Antibody side chains against a GntR-type target

The starting design is an antibody Fv modelled against an HTH gntR-type domain-containing protein from Actinomycetes. The structures and binding effects described here are predictions, and experiments could tell a different story.

Target: MNFQPDAEIDHEGPVTPYQQLAGILRARIKRGDWQPNRAISSETQLVQQYGLARTTVRRAIAVLVEEGLVFTVPQRGTYVAPQPEGSDGE

Starting design: VH: QVQLVESGGGLVQPGGSLRLSCAASGLTVSYYLMNWVRQAPGKGLEWVSVIYPIGDTYYADSVKGRFTISRHNSKNTLYLEMNSLRPEDTAVYYCARLREKRGGALDVWGQGTTVTVSS VL: DIQLTQSPSSLSASVGDRVTITCQASQDVGYSLNWYQQKPGKAPKLLIYDASTLQTGVPSRFSASGSGTDFTFTISSLQPEDIATYYCQHIDIIESYIITFGGGTKVEIK

Structure prediction before any mutation:
């Protein structure tokens, strides 16, 4: 799914909000809004910016973790992976 | 080919110190959550410590204040500095890579190095 | 903290037997449960991740299922080389850094 980095959540469409947010954040990472090993927006900031429940935001972050684009550090935040492609040493 | 090789184990007296090394090839240690896991003779697996790509470190309660995980990025090597060693620290020590994309599984393990803490 | 309880702690079976091991989590862990094989004198080896997905190169006689709190691991036809201790493992990769292992299940041939 290819979302624009400045897209808004469409609550009426066929794609779930958490998948849309994951797509938007992926696009923002690709655009360079956050550099490798730097924190992305906090869960609280994402809840506020996109008007989504915290559980929905966490689910979107989990998608990006599973893709290898980000990693989470407990009580510090979510960081752009050093190699976002995730193919190193499969 | 991805490989982890531990070294530096041995016999040490209680209260002593030891540094373990884990040399990696086929993976870059600074890209992953790198872990130490230990296994006492005849016992199960026990998580010891992790270092994150950004350098943050965390420890099991049983080793906090005594053990320090670190890495040397240009040598592609993970370390465990163990101080104030106790007989209950006797174990085989493994280094292992955690993959977030595989449910937080430890998908690569070294062969282990044995630490014996005995008078 | 999450606790993982494996059952049984040990078992003996014949070559060709179906072997089933269980792992029970103290709270709902979704699908975040992984299985390892450790042969005597060797390092653990990842067999199954995300409750049911076989790691590349793992024989198809190994399988697993479950979600939430109750998980099973099965060897459909036990082979001599399957003598090992099997461990389940969990981490909440989003909220935690703590890796939890089950107590292990030792599998022997009669």
């Amino acid at each position: 799914m290819n979302f624009q980095p400045d897209a808004e959540i469409d609550h009426e469409g066929p794609v779930t909000p958490y998948q849309q947010l994951a797509g938007i954040l992926r696009a923002r990472i690709k655009r360079g809004d956050w550099q490798p090993n730097r924190a992305i927006s906090s869960e609280t900031q994402l809840v506020q910016q996109y008007g989504l429940a915290r559980t929905t935001v966490r689910r979107a972050i989990a998608v990006l973790v599973e893709e290898g684009l980000v990693f989470t550090v407990p009580q510090r935040g979510t960081y752009v992976a050093p190699q976002p492609e995730g193919s190193d040493g499969e | 080919q991805v490989q982890l090789v531990e070294s530096g184990g041995g016999l040490v007296q209680p209260g002593g110190s030891l540094r373990l090394s884990c040399a990696a090839s086929g993976l870059t240690v600074s890209y992953y959550l790198m872990n130490w896991v230990r296994q006492a003779p005849g016992k199960g697996l026990e998580w010891v410590s992790v270092i994150y790509p950004i350098g943050d470190t965390y420890y099991a309660d049983s080793v906090k204040g005594r053990f320090t995980i670190s890495r040397h990025n240009s040598k592609n090597t993970l370390y465990l500095e163990m101080n104030s060693l106790r007989p209950e620290d006797t174990a085989v020590y493994y280094c292992a890579r955690l993959r977030e994309k595989r449910g937080g599984a430890l998908d690569v393990w070294g062969q282990g190095t044995t630490v014996t803490v005995s008078s | 903290d999450i606790q993982l309880t494996q059952s049984p702690s040990s078992l003996s079976a014949s070559v060709g037997d179906r072997v089933t091991i269980t792992c029970q989590a103290s709270q709902d862990v979704g699908y975040s449960l992984n299985w390892y094989q450790q042969k005597p004198g060797k390092a653990p080896k990842l067999l199954i991740y995300d409750a049911s997905t076989l790691q590349t190169g793992v024989p198809s006689r190994f399988s697993a299922s479950g979600s939430g709190t109750d998980f099973t691991f099965t060897i459909s036809s036990l082979q001599p080389e399957d003598i090992a201790t099997y461990y389940c493992q969990h981490i909440d990769i989003i909220e935690s850094y703590i890796i939890t292992f089950g107590g292990g299940t030792k599998v022997e041939i009669k």

HC and LC mark the antibody's heavy and light chains; residues without either prefix belong to the target. Numbering is sequential along each chain.

In CDR-H2, HC Y52, P53 and I54 surround strand residue F71. HC Y52 and I54 also cover V73, and HC D56 forms a salt bridge with R76. From CDR-H3, HC E100 lies against V65 and F71, and HC K101 against E66. In CDR-L3, LC I93 and I94 meet the helix carrying V65 and make backbone hydrogen bonds to T72, while LC E95 pairs with R58. CDR-H1 reaches the target's tail around P82 and D88. Each variant is built on, and compared with, the current lead, the best design up to that point.

1. What happens with HC E100Q in CDR-H3 and LC E95M in CDR-L3? The calculation favors the pair, and both edits carry forward. HC Q100 keeps the F71 contact but leaves V65. LC M95 only grazes P74, giving up both the R58 salt bridge and a close approach to the like-charged E43. HC K101 gains contacts with E67 and G68. Shedding negative charge may suit a surface this rich in glutamate, though neither edit can be credited separately.

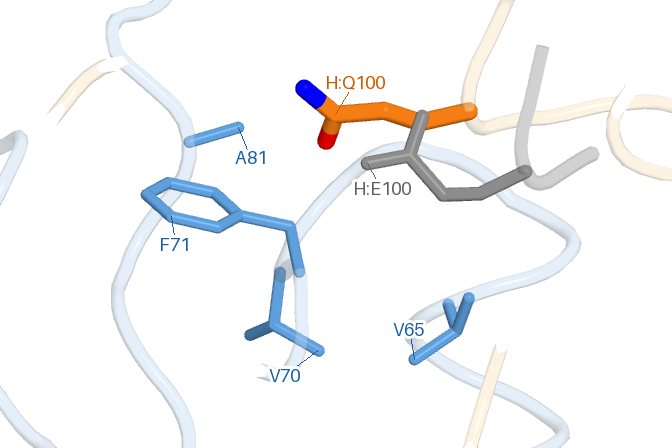
HC E100Q beside target V65, V70, F71 and A81, with the old side chain gray, the new one orange and target residues blue. Only one of the repeated predictions is pictured each time, with dashes for its possible hydrogen bonds; the text goes by what most predictions agree on, which may be fewer bonds.

2. How does HC Y52R fare in CDR-H2? It scores far below the current lead. The tyrosine lies across F71, V73 and P74, whereas with arginine the antibody cannot be placed reliably. A flexible, charged side chain is probably a poor substitute for a broad ring on this nonpolar patch.

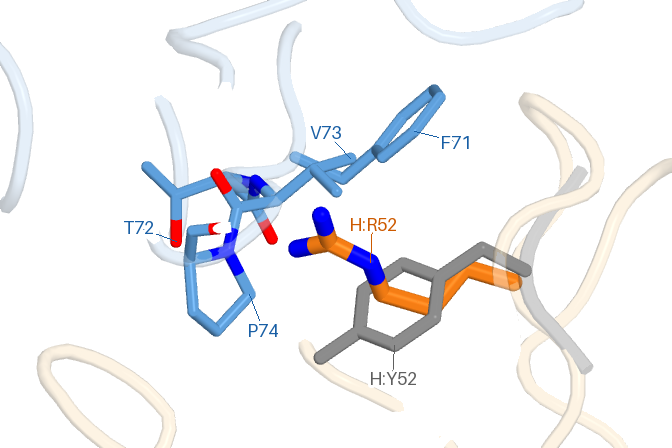
HC Y52R near target F71, T72, V73 and P74, with the variant overlaid on the earlier design's pose.

3. What about HC L27H in CDR-H1 with HC I54V in CDR-H2? The combination is computed to be unfavorable. Neither residue at HC 27 holds a steady target contact. HC V54 retains N37, F71 and Y79 but loses V73. Being one carbon shorter than isoleucine, it may leave a gap, although an indirect effect of HC H27 cannot be excluded.

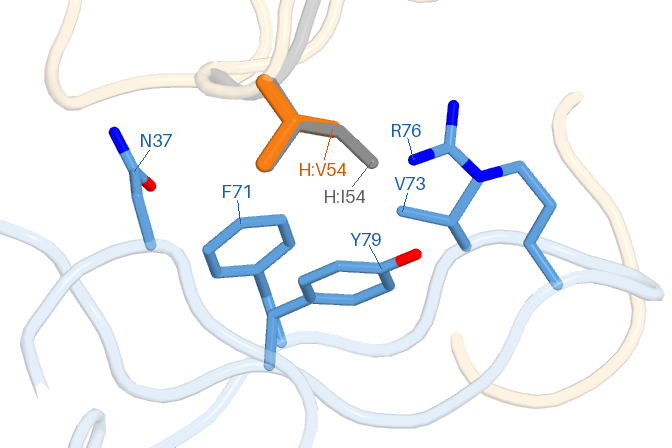
HC I54V among target N37, F71, V73, R76 and Y79.

4. Where does HC I54P with HC Q100M land? It lands far below the current lead in the calculation, with no dependable bound arrangement. Both original residues touch F71, and HC I54 also reaches N37, V73 and Y79. A second proline directly after HC P53 could distort CDR-H2, and methionine lacks glutamine's hydrogen-bonding amide. Either edit could be responsible.

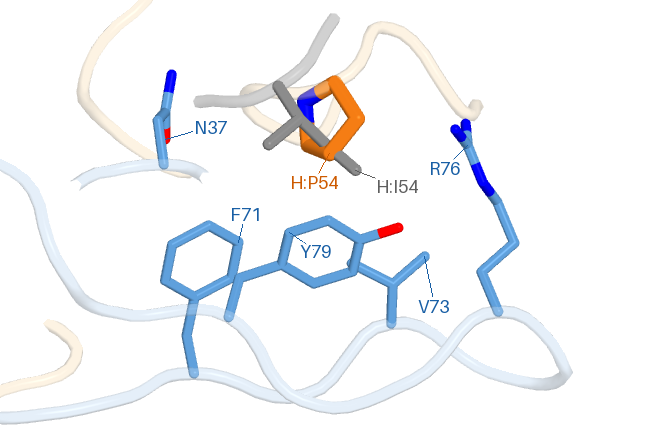
HC I54P with target N37, F71, V73, R76 and Y79.

5. What follows from HC Y52I plus HC G103D in CDR-H3? This variant is strongly disfavored by the calculation, and its placement is uncertain. Isoleucine is nonpolar but lacks the flat ring that covers F71, V73 and P74. In the current lead, the backbone of HC G103 hydrogen bonds to E66, so aspartate there could bring like charges together as well as restrict the loop.

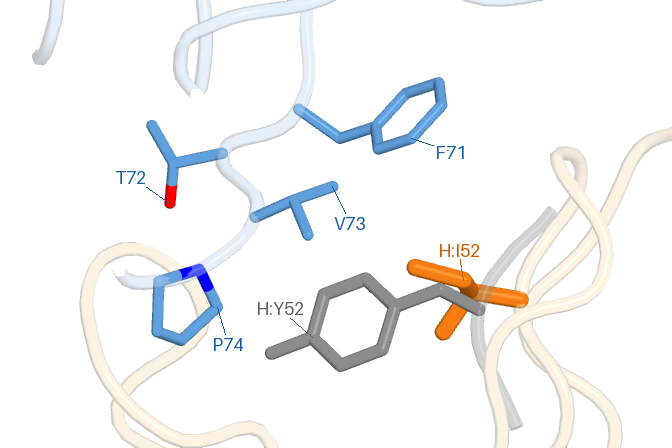
HC Y52I next to target F71, T72, V73 and P74.

6. Does LC I91L in CDR-L3 make a difference? It scores above the current lead and takes its place. Neither side chain steadily touches the target, so the effect is presumably indirect, perhaps through loop shape. HC Q100 gains hydrogen bonds to T72, including its backbone, HC K101 trades E67 for E66, and LC D50 is no longer close to the like-charged E66. HC D56 loses its V73 contact.

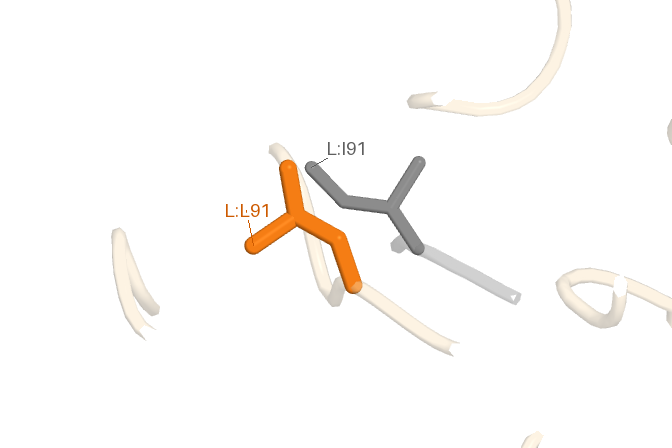
LC I91L, with no target residue near enough to be drawn.

7. How do HC Y52H and LC S96Y in CDR-L3 do together? They are computed to be highly unfavorable, and the model finds no trustworthy fit. Histidine offers F71, V73 and P74 a smaller, more polar ring than tyrosine. LC S96 only brushes P74, and a bulky replacement might crowd that spot. The two effects cannot be separated.

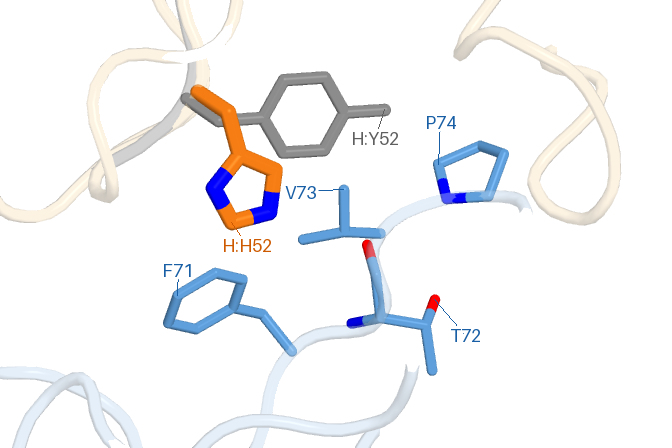
HC Y52H by target F71, T72, V73 and P74, with the variant superimposed on the earlier design's pose.

8. What does HC P53Q do in CDR-H2? The calculation disfavors it by a wide margin. Proline rests against F71 and P82; with glutamine, the complex has no reliable geometry. The compact ring probably both supplies nonpolar contact and sets the turn that positions HC Y52 and I54.

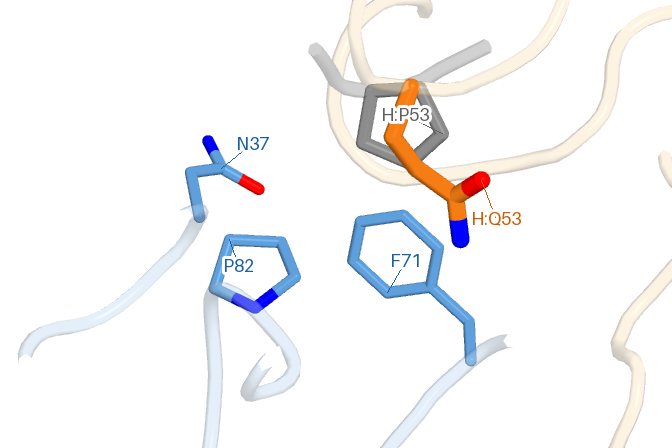
HC P53Q alongside target N37, F71 and P82.

9. What is the result of HC Q100V with LC I94Y? The variant scores well below the current lead, a large drop, and cannot be positioned with confidence. HC Q100 touches F71 and hydrogen bonds to T72, and valine's side chain cannot make such bonds. LC I94 makes only glancing contact with T72 and P74 at this stage, but tyrosine may still be too large there.

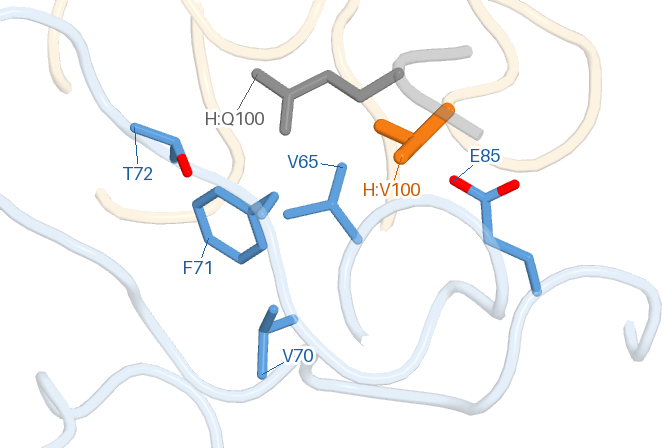
HC Q100V near target V65, V70, F71, T72 and E85.

10. How does HC Y52M fare alongside LC Y97F in CDR-L3? The pair is heavily disfavored by the calculation. HC M52 keeps V73 but loses F71 and P74, while LC F97 skims P74 just as tyrosine does. LC I93 loses its backbone hydrogen bond to T72, and LC D50 comes close to E66 again. New contacts from HC Y58 to P74 and HC Q100 to T72 do not compensate. Reduced coverage at HC 52 is a plausible cause, though it is not isolated.

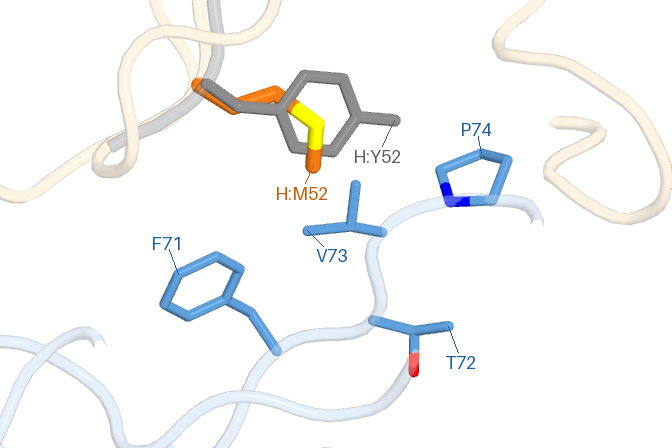
HC Y52M facing target F71, T72, V73 and P74.

11. What happens when CDR-H3 takes HC K101N and HC R102S? The result is computed to be very unfavorable. HC K101 touches E66 and G68 and forms a salt bridge with D88; asparagine keeps only E66. HC 102 has no lasting target contact either way. HC Q100 loses its T72 hydrogen bonds, and LC D50 nears E66. Removing two positive charges probably weakens the match to this acidic region.

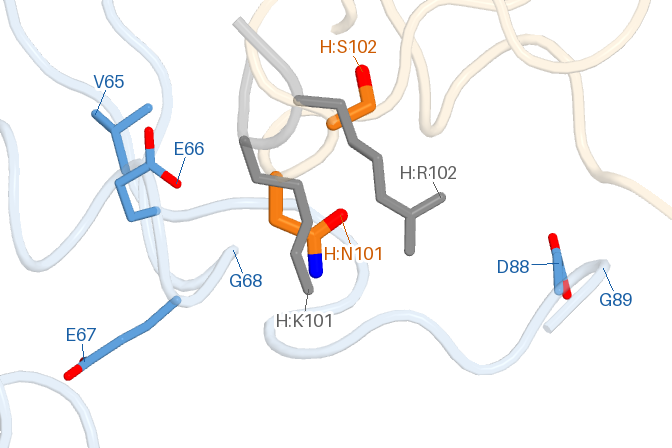
HC K101N and R102S with target V65, E66, E67, G68, D88 and G89.

12. What comes of HC Y58Q in CDR-H2 with HC G104I in CDR-H3? The calculation favors this variant, which becomes the current lead. HC Y58 only grazes V73 and P74, and glutamine still grazes P74. HC I104 adds a contact with E66 where glycine has none. HC L33 now meets F71 and HC D56 regains V73, while HC Y52 leaves P74. HC Q100 gives up F71 and its bond to the T72 backbone, bonding to the V65 backbone instead. The added side chain at HC 104 may help seat the loop, but the credit belongs to the pair.

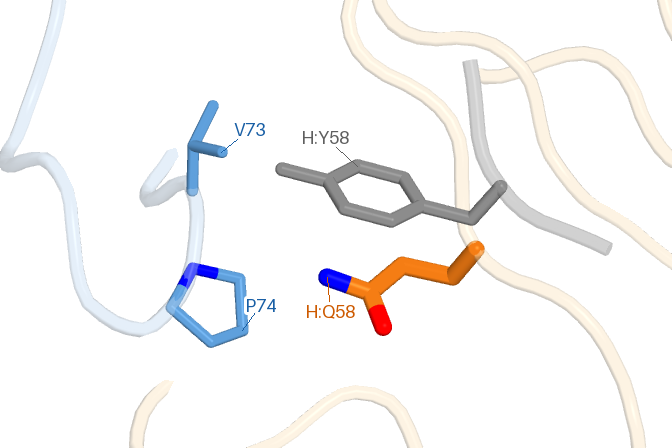
HC Y58Q beside target V73 and P74.

13. How does HC I54L compare? It scores far below the current lead. Like valine, leucine keeps N37, F71 and Y79 but misses V73. HC L33 also loses F71, although HC Y52 recovers P74. Leucine and isoleucine are isomers, so this single edit suggests that the site depends on shape as well as nonpolar bulk.

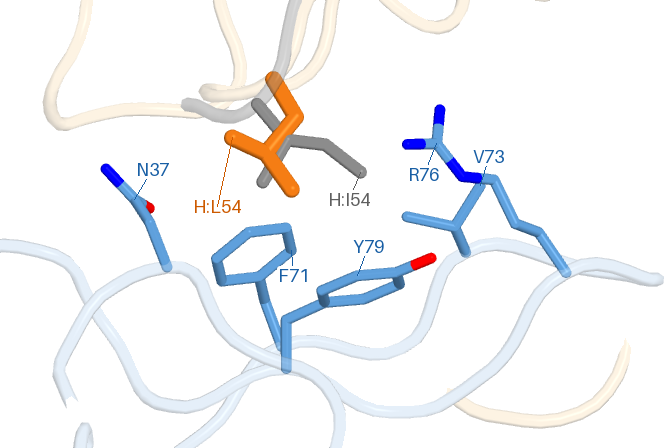
HC I54L surrounded by target N37, F71, V73, R76 and Y79.

14. What does HC Y32N do in CDR-H1? It scores about level with the current lead and is not adopted. Both side chains make only light contact with D88, and LC I94 picks up T72. The ring seems to contribute little in this design.

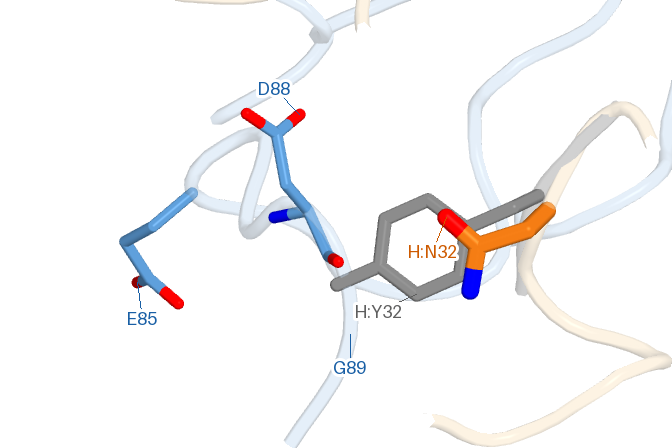
HC Y32N near target E85, D88 and G89.

15. What about HC T28R in CDR-H1 with HC Y52T? The pair is disfavored by the calculation. HC 28 stays without a steady contact, and HC T52 holds F71 but loses V73. LC I93 and I94 gain backbone hydrogen bonds to T72 and LC Y97 reaches V73, while LC M95 loses the contact it has by now made with R58. The drop is milder than in the other HC 52 variants, perhaps because a small residue lets CDR-L3 partly compensate, though the backgrounds and partner edits differ.

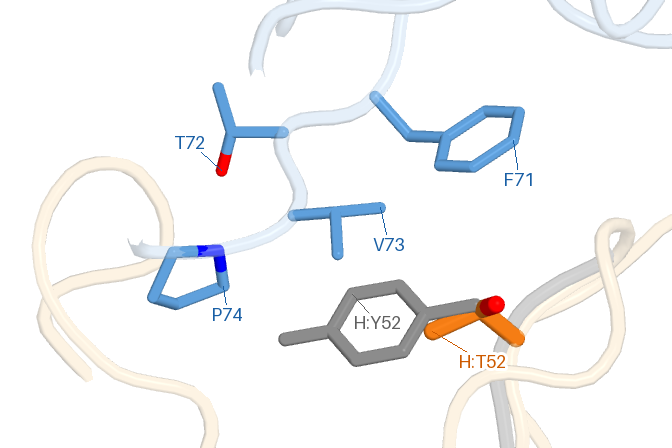
HC Y52T against target F71, T72, V73 and P74.

16. Does HC Y31N in CDR-H1 change the picture? The calculation shows no clear preference, so the current lead stays. Asparagine preserves tyrosine's P82 contact and adds Q83. This edge of the interface apparently accepts a smaller polar residue.

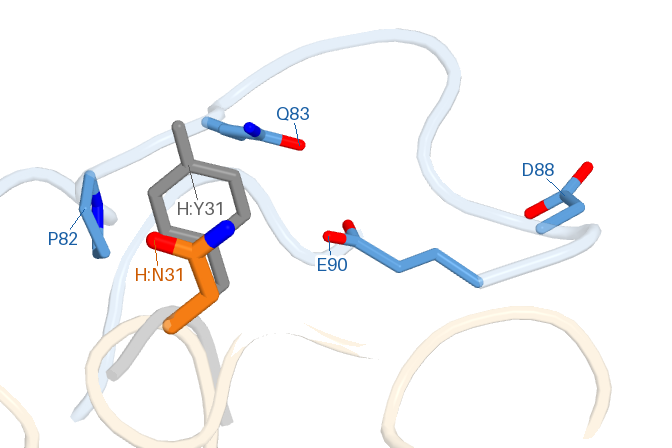
HC Y31N with target P82, Q83, D88 and E90.

17. How do HC G26E and HC Y31H fare in CDR-H1? They are computed to be roughly neutral and are not carried forward. HC G26 brushes D88 and G89, and glutamate brushes only D88. HC H31 keeps P82 and adds both contact and a hydrogen bond with Q83. A bond to an exposed tail may be worth little, or the added negative charge may offset it.

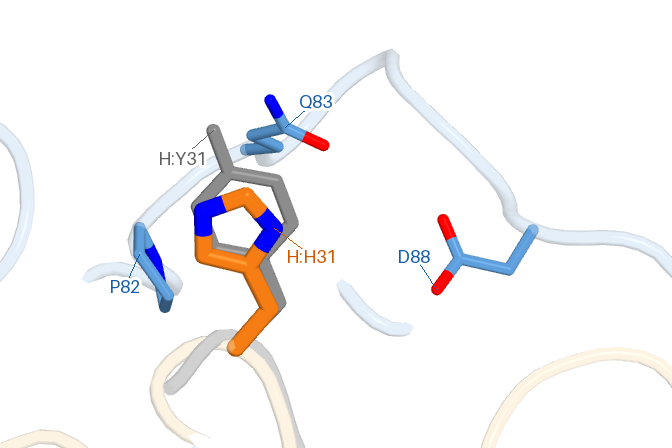
HC Y31H next to target P82, Q83 and D88.

The best design overall is variant 12, which carries HC Y58Q, E100Q and G104I with LC I91L and E95M. It scores far above the starting design, and its interface is predicted with confidence.

Final design: VH: QVQLVESGGGLVQPGGSLRLSCAASGLTVSYYLMNWVRQAPGKGLEWVSVIYPIGDTQYADSVKGRFTISRHNSKNTLYLEMNSLRPEDTAVYYCARLRQKRGIALDVWGQGTTVTVSS VL: DIQLTQSPSSLSASVGDRVTITCQASQDVGYSLNWYQQKPGKAPKLLIYDASTLQTGVPSRFSASGSGTDFTFTISSLQPEDIATYYCQHLDIIMSYIITFGGGTKVEIK

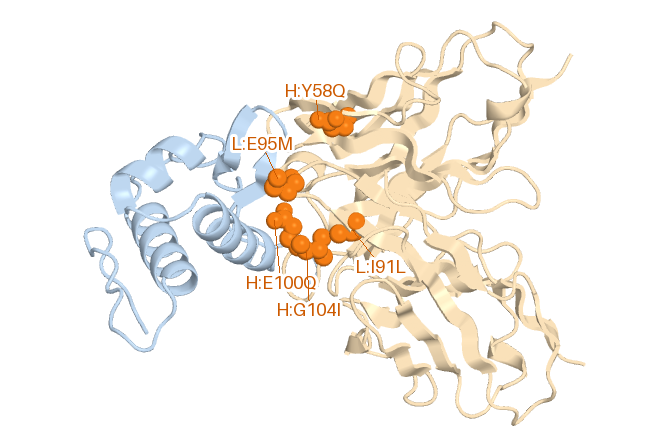
The whole final complex, with the target pale blue, the binder pale orange and side chains that differ from the start shown as orange spheres.

The predictions favor close nonpolar coverage of target F71 and V73: tyrosine at HC 52, proline at HC 53 and specifically isoleucine at HC 54, supported by HC L33 and the salt bridge from HC D56 to R76. Along the helix, the preferred design sets nonpolar LC I93, I94 and M95 against V65, A62 and R58, and HC I104 against E66, with leucine at LC 91 acting indirectly. It has a neutral amide at HC 100, hydrogen bonding to the V65 and V70 backbone, and keeps positive charge at HC 101 and 102, with HC K101 touching E67.

The calculations argue against reshaping HC 52 to 54 and against stripping positive charge from CDR-H3. More tentatively, since these edits come paired with others, they discourage adding acid near E66, putting nonpolar residues at HC 100 or placing bulky rings at LC 94 and 96. HC 26, 31 and 32, which face the target's tail, tolerate the edits tried but show no predicted gain.